# Fitting a minibinder to the sheet of a DUF7678 domain

This site asks a binder to handle mixed chemistry in a small space. The target, a bacterial DUF7678 domain-containing protein, presents strands on which large aromatic rings lie beside glycines, with lysines and acidic loops nearby. A helix lying across them has to fit an uneven, greasy surface while meeting charges of both signs.

Target sequence: MPEHTITTDCVWRNWLGGTVDSLPFAAKICDINSPDGIDNGRVLKLFLYTEDGEQELAAYERGWSIYPTGKQEASMDALIAYCATLPPADDWHIQAGGENPTLC

Starting 65-residue minibinder: SEEVEELKKELKALMKKVVKNGKFTEEDEKTLEEIREKHKGIDDDDFYRLLIAAFVKMMLLRKNQ

In silico complex, binder last:
Amino acid sequence: MPEHTITTDCVWRNWLGGTVDSLPFAAKICDINSPDGIDNGRVLKLFLYTEDGEQELAAYERGWSIYPTGKQEASMDALIAYCATLPPADDWHIQAGGENPTLC
Amino acid sequence: SEEVEELKKELKALMKKVVKNGKFTEEDEKTLEEIREKHKGIDDDDFYRLLIAAFVKMMLLRKNQ
């Protein structure tokens, strides 16, 4: 199976930030599946960036405005799947030490 | 837009300090509140997206040293 590396570096409310395969990401995640989410799933908004963080490789917000290609699509798919495994956002904040921005 | 670019710069500067210090202090919280108040015209989703992006970028720069 392809191996992907995902880090979780920060959380704010129901937003999650980190890297997937060294690519920075920001994702807004619903506690349950939603018709507004990617593939009616839990990821409501998704932004994937180049390694230097300067350009968007993927952007989903009520639809795709930038869709990734090649290896970046595989990284994004792994990220979406990972996000679907997460507990509700309140549990992130308890583990990460509260409601304010938290370094992970 | 020009406001979004200004916000990005302000968030980068704040996150650079947070990453360098390894924590988010009360002074940093006040700075973040001031930035949020300054840019109330930008909705919460755009604000938090840009905040997270700034943080992750600063973390990557630190790790690459």

Every structure and effect described here comes from a computed prediction of the complex, with nothing measured. Each mutant is built from the best design so far, the incumbent, and is compared with it.

## The tryptophan patch and its surroundings

In the Y48V mutant, the binder's predicted hold on the target is stronger. Position 48 lies on the binder's third helix, which supplies most of the interface. Tyrosine there lies against target Trp12, Arg13 and Trp15 and hydrogen-bonds to Arg13. Valine keeps only the tryptophan contacts, and binder Ile52 also loses touch with target Leu16. A compact nonpolar group may simply sit better against these rings. Y48V is carried forward.

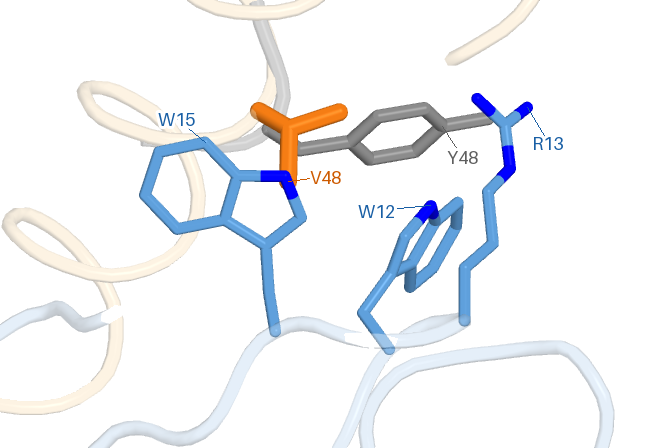
Y48V beside target Trp12, Arg13 and Trp15, with the old side chain gray, the new one orange and target residues blue. Here and below, any dashes link polar atoms that lie close in one sampled model; the text counts only contacts that most of the models share.

Swap in G22V and M59H, and the design ends up a weaker binder in the prediction. Binder position 22, in a loop, has no consistent target contact with either residue. On the third helix, His59 rests against target Asp9, which methionine only grazed. The closer contact brings no net benefit, and either edit could carry the cost. Both are dropped.

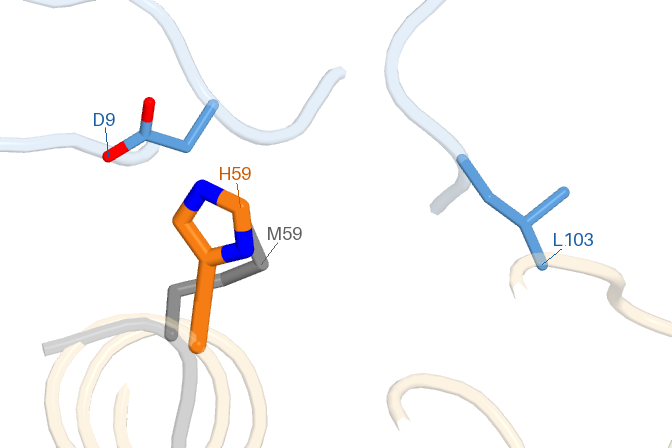
M59H with target Asp9 and Leu103.

## The charged start of the third helix

When D46M and R49I are modeled together, the complex is greatly destabilized, and the binder has no reliable placement. In the incumbent, binder Asp46 sits near the like charge of target Glu61, while binder Arg49 lies along target Trp15 and Phe47 and forms a salt bridge with target Glu56. Isoleucine has neither that reach nor that charge, a plausible cause, although D46M may contribute. The incumbent stays.

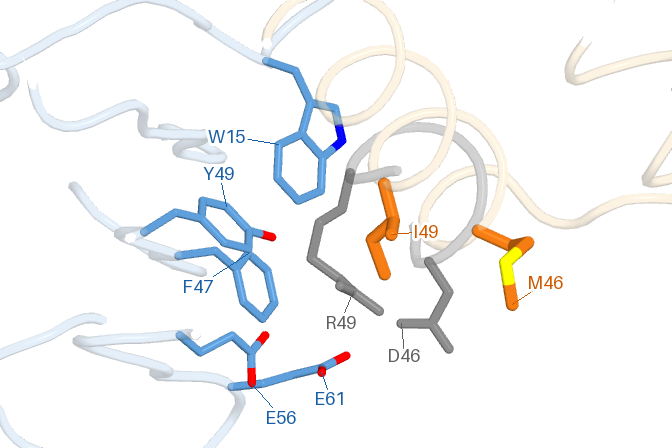
R49I and D46M with target Trp15, Phe47, Tyr49, Glu56 and Glu61.

With D45Y and R49A, predicted binding goes down. Binder Asp45 normally touches target Trp15 and pairs with target Lys28 and Lys45. The mutant docks differently, with its Tyr45 against target Glu61 and hydrogen-bonded to target Ser65, while its Ala49 finds no lasting partner. Removing these complementary charges together probably leaves less to fix the helix in place. Neither edit is kept.

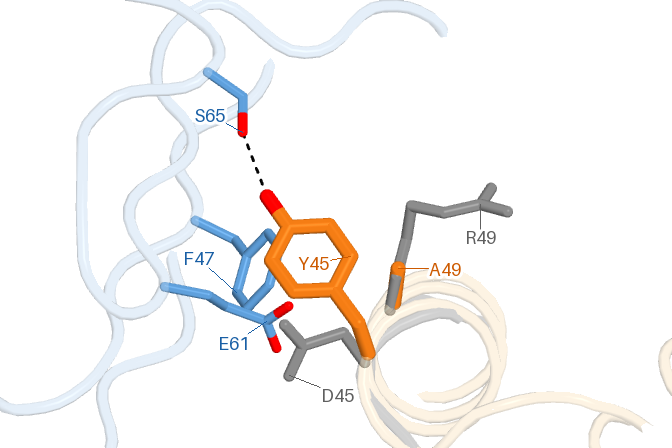
D45Y and R49A near target Phe47, Glu61 and Ser65, with the old binder laid onto the new pose.

The thing to know about K12G with D45E is that the pair weakens the modeled interaction. Glutamate keeps the charge at binder position 45, yet loses the lysine salt bridges and only brushes target Glu61. As the binder shifts, its Val48 leaves target Trp12 and its Arg49 leaves target Trp15, while its Val56 and Met59 pick up target Tyr49 and Gly18, respectively. Binder position 12 stays off the interface, but glycine could loosen the first helix, so the blame cannot be assigned. The pair is discarded.

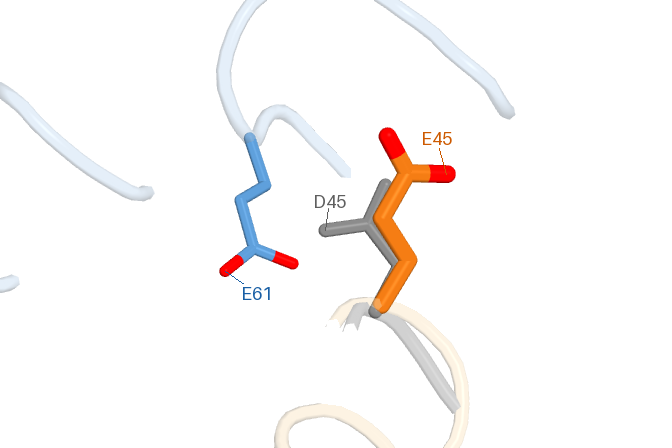
D45E near target Glu61, with the old binder superimposed on the new pose.

## The binder's loop and the face of the third helix

In the G22W and F24N mutant, the computed hold on the target is weaker. Binder Trp22 reaches target Glu99 and Pro101, where glycine had no partner. Binder Asn24 replaces a glancing contact with target Pro101 by touching target Thr102 and Leu103 and hydrogen-bonding to the Thr102 backbone. Binder Leu32 also gains target Leu103. These added contacts do not explain the decline, and the incumbent stands.

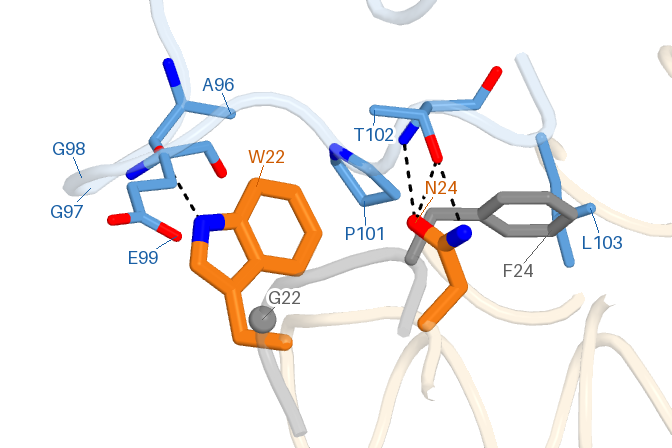
F24N and G22W beside a target stretch that includes Glu99, Pro101, Thr102 and Leu103.

Put in R49T and V56Y, and the expected result is a much weaker binder, with no dependable docking. Threonine at binder position 49 is too short and neutral to replace arginine's salt bridge. Binder Val56 lies over target Gly17, Gly18 and Pro24, where a tyrosine ring might prevent close approach. Either change could account for the loss, and neither is retained.

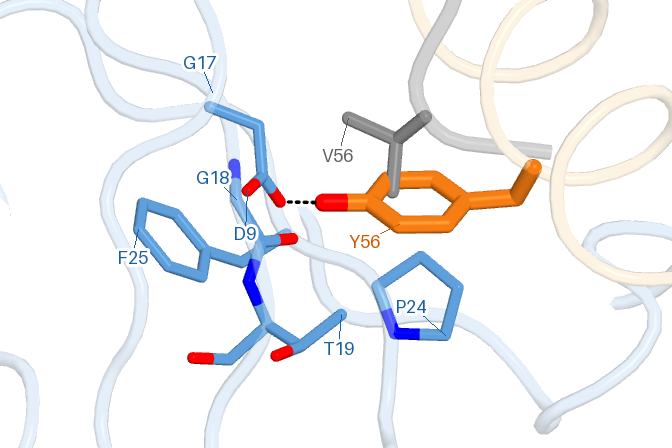
V56Y with nearby target residues, including Gly17, Gly18, Thr19 and Pro24.

When D45Q is modeled alone, the stability of the complex is about the same. The binder takes a different pose, with its Gln45 against target Glu61 and the contacts with target Trp15, Lys28 and Lys45 gone. The aspartate's salt bridges thus appear to favor one arrangement without being essential to predicted binding. With no gain on offer, the incumbent keeps Asp45.

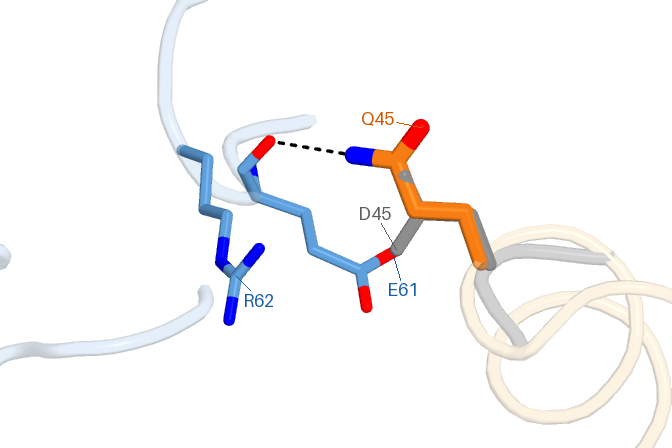
D45Q near target Glu61 and Arg62, with the old binder overlaid on the new pose.

For I52Y with M59N, predicted binding goes down sharply. Binder Ile52 nestles among target Cys10, Trp15 and Ala26. Tyrosine trades Trp15 for target Gly17 and hydrogen-bonds to the Cys10 backbone, while binder Asn59 loses methionine's faint contact with target Asp9. The binder shifts, separating its Asp45, Arg49 and Ala53 from their packing partners, target Lys28, Trp15 and Tyr49, respectively. The larger ring may be levering the helix out of position, though it is not tested alone. Both edits are dropped.

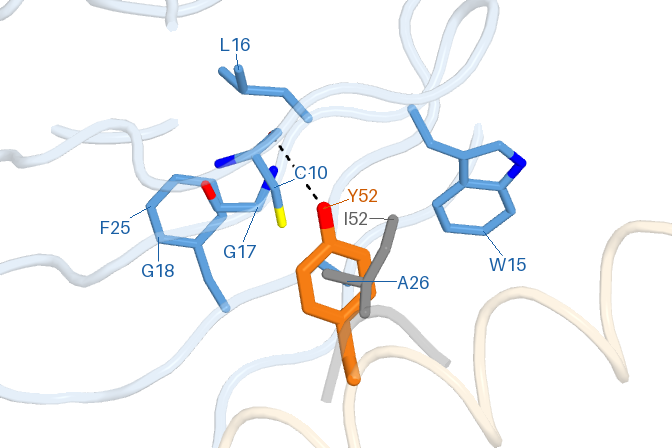
I52Y among target residues including Cys10, Trp15, Gly17 and Ala26.

Combining V48Y with R62Y greatly weakens the predicted interaction. Binder Tyr48 recovers its packing and hydrogen bond with target Arg13, and binder Phe24 settles onto target Pro101, but binder Arg49 loses its salt bridge to target Glu56. Binder position 62 has no stable contact before or after. The direction agrees with the earlier preference for valine at 48, although R62Y may add to the loss. Val48 and Arg62 stay.

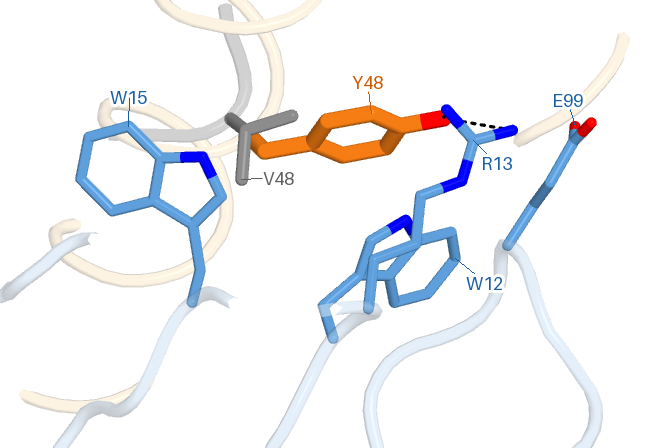
V48Y with target Trp12, Arg13, Trp15 and Glu99.

In the R49V and L51I mutant, the modeled hold is far weaker, and no trustworthy pose emerges. Binder Leu51 normally leans on target Trp12, and isoleucine branches closer to the backbone, which could spoil that fit. Still, this is another setback involving a short, uncharged residue at binder position 49, which suggests that reach and charge matter there. The incumbent is unchanged.

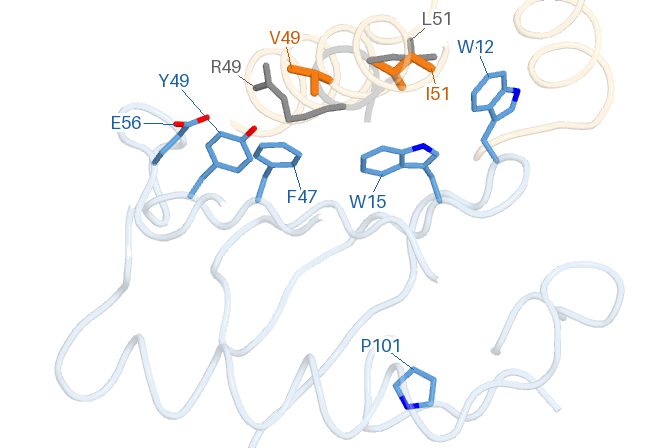
R49V and L51I with target residues including Trp12, Trp15, Phe47 and Glu56.

## The target's acidic rim

Swap in D46K and the design ends up a weaker predicted binder. The edit removes the like-charge pairing of binder Asp46 with target Glu61, but lysine forms no steady contact in its place. The contacts do not explain the loss. One possibility is that an acid better suits the start of a helix, where the backbone carries partial positive charge. Asp46 remains in the binder.

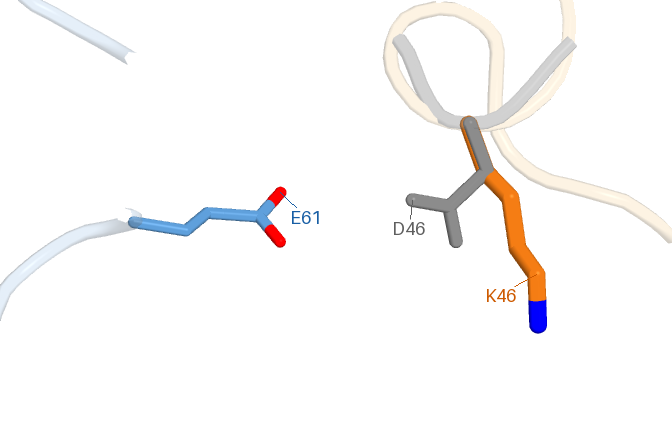
D46K near target Glu61.

When K57E is modeled, the complex is destabilized. Binder Lys57, farther along the third helix, forms a salt bridge with target Glu54. Glutamate finds no partner, and the binder docks differently. That target loop also carries Glu51 and Asp52, so repulsion of the added acid is a reasonable inference. The edit is not kept.

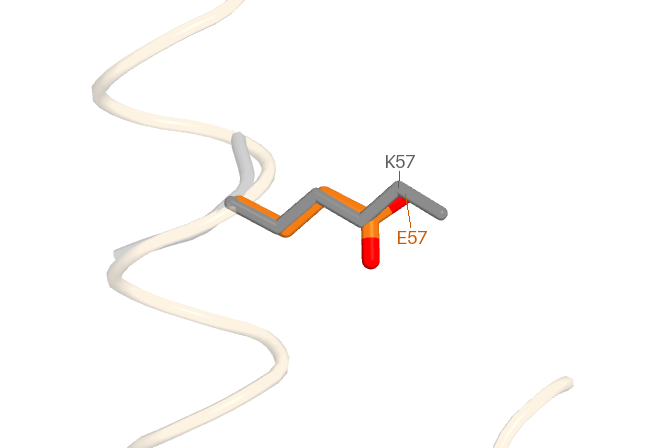
K57E with the old binder laid onto the new pose and no target residue near enough to draw.

## The nonpolar center and the binder's loop

With L51Y and I52E, computed binding falls steeply, and the binder cannot be placed with confidence. The original side chains cover target Trp12, Cys10, Trp15 and Ala26. Burying glutamate there would strip water from a charge with little compensation, and tyrosine may crowd Trp12. Their separate effects are unknown, and both are discarded.

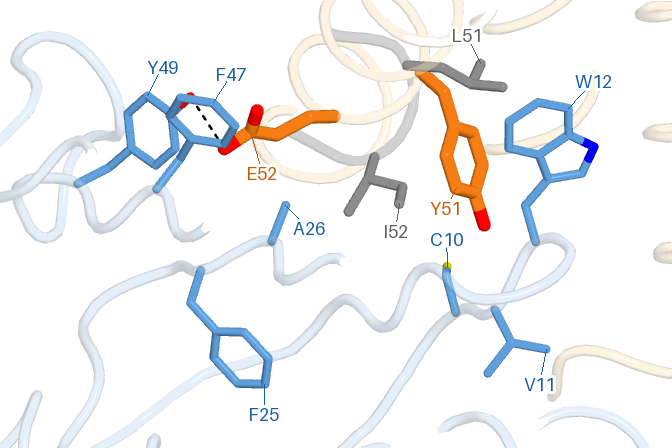
I52E and L51Y with target residues including Cys10, Trp12, Ala26 and Phe47.

The thing to know about K23V is that it leaves the predicted interaction essentially alone. Neither lysine nor valine at this binder loop position engages the target consistently, which fits the neutral result. The incumbent keeps its lysine.

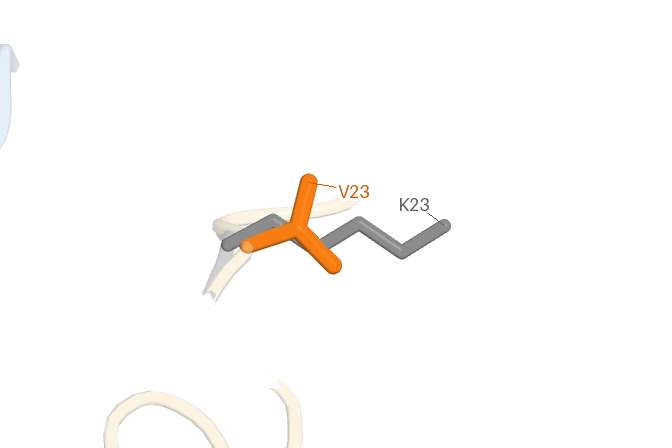
K23V, with no target residue close enough to be shown.

In the F24R and V56W mutant, the expected hold on the target is weaker. Binder Arg24 touches target Cys104 and hydrogen-bonds to its backbone, where phenylalanine only skimmed target Pro101. Binder Trp56 keeps target Gly18 and Pro24 but exchanges Gly17 for Thr19. The pose shifts, bringing gains that include a salt bridge from binder Asp44 to target Arg13, while binder Ala53 leaves target Tyr49 and binder Leu60 leaves target Pro24. Bulk over the glycines may displace useful packing, though F24R could share responsibility. The incumbent stays.

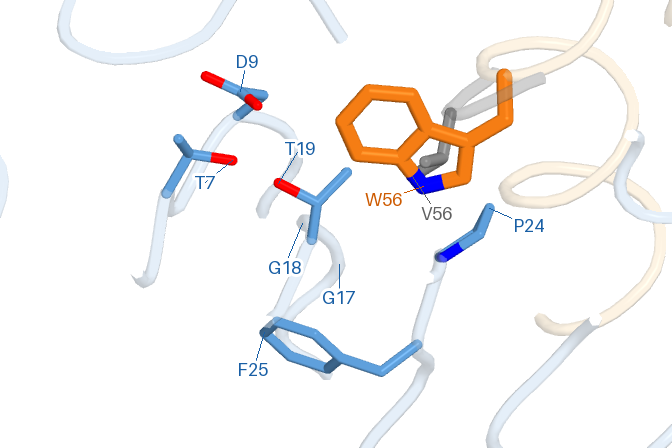
V56W over target residues including Gly17, Gly18, Thr19 and Pro24.

## Around target Phe47 and Tyr49

Swap in T31E and R49K, and the design ends up a stronger binder in the prediction. Binder Lys49 does what arginine did, laying its hydrocarbon stem along target Trp15 and Phe47 and pairing with target Glu56. Binder position 31, on the second helix, has no regular target contact in either form. The unchanged contacts do not reveal which edit helps, but lysine evidently fills arginine's role. Both edits enter the incumbent.

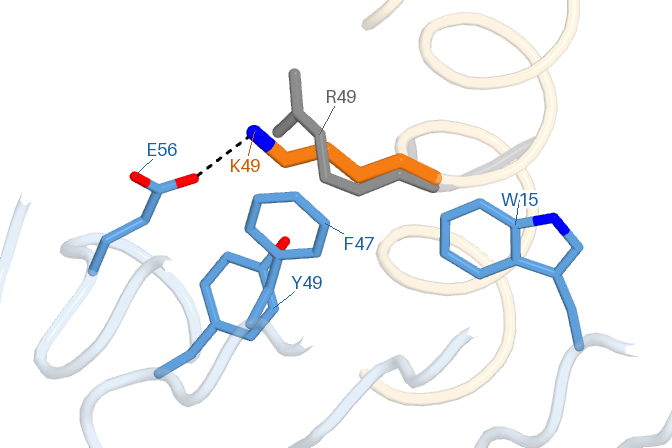
R49K with target Trp15, Phe47, Tyr49 and Glu56.

When A53I and K57L are modeled, the complex is greatly stabilized. Binder Ala53 reaches only target Tyr49, whereas isoleucine also covers target Pro24, Phe25 and Ala26, apparently filling space that alanine left open. One helical turn away, binder Leu57 gives up the salt bridge to target Glu54 and rests on target Gly53. Broader nonpolar burial is the likely benefit, with the credit belonging to the pair. Both are carried forward.

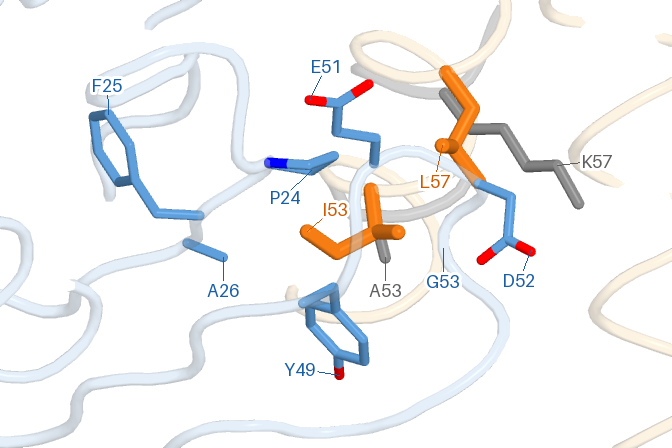
A53I and K57L with target residues including Pro24, Phe25, Ala26, Tyr49 and Gly53.

## The whole interface

The best design combines Y48V, T31E, R49K, A53I and K57L. It is predicted to bind far better than the start, and its interface is modeled with confidence.

Final sequence: SEEVEELKKELKALMKKVVKNGKFTEEDEKELEEIREKHKGIDDDDFVKLLIIAFVLMMLLRKNQ

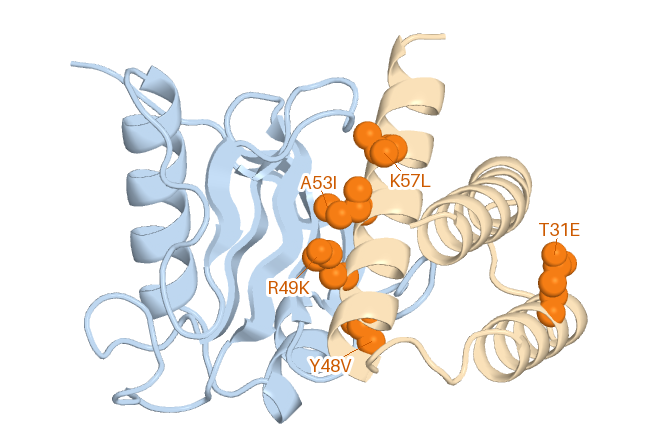
The final complex, with the target pale blue, the binder pale orange and side chains that differ from the start as orange spheres.

The predictions favor a helix with a largely aliphatic face of moderate bulk. Binder Val48, Leu51 and Ile52 cover the patch around target Trp12 and Trp15, helped by binder Leu32, while binder Phe55 meets target Asp9, Cys10 and Leu103. Binder Ile53 spans target Pro24, Phe25, Ala26 and Tyr49, and binder Leu57 reaches target Gly53. Binder Val56 lies over the target's strand glycines, with binder Leu60 beyond it on target Thr19 and Pro24.

Beside that face, the favored residue at binder position 49 is long and positive, able to cross the aromatic rings and reach target Glu56. Binder Asp45 pairs with the target lysines, although glutamate does not reproduce this and glutamine does about as well in another pose.

The predictions argue against an acid at binder position 57 and lysine at 46. Less certainly, because the evidence comes from paired edits, they disfavor short neutral residues at 49, glutamate at 52, and large rings at 52 or 56. They favor a snug nonpolar fit along the helix, and extra hydrogen bonds or loop contacts are no assurance of a better design.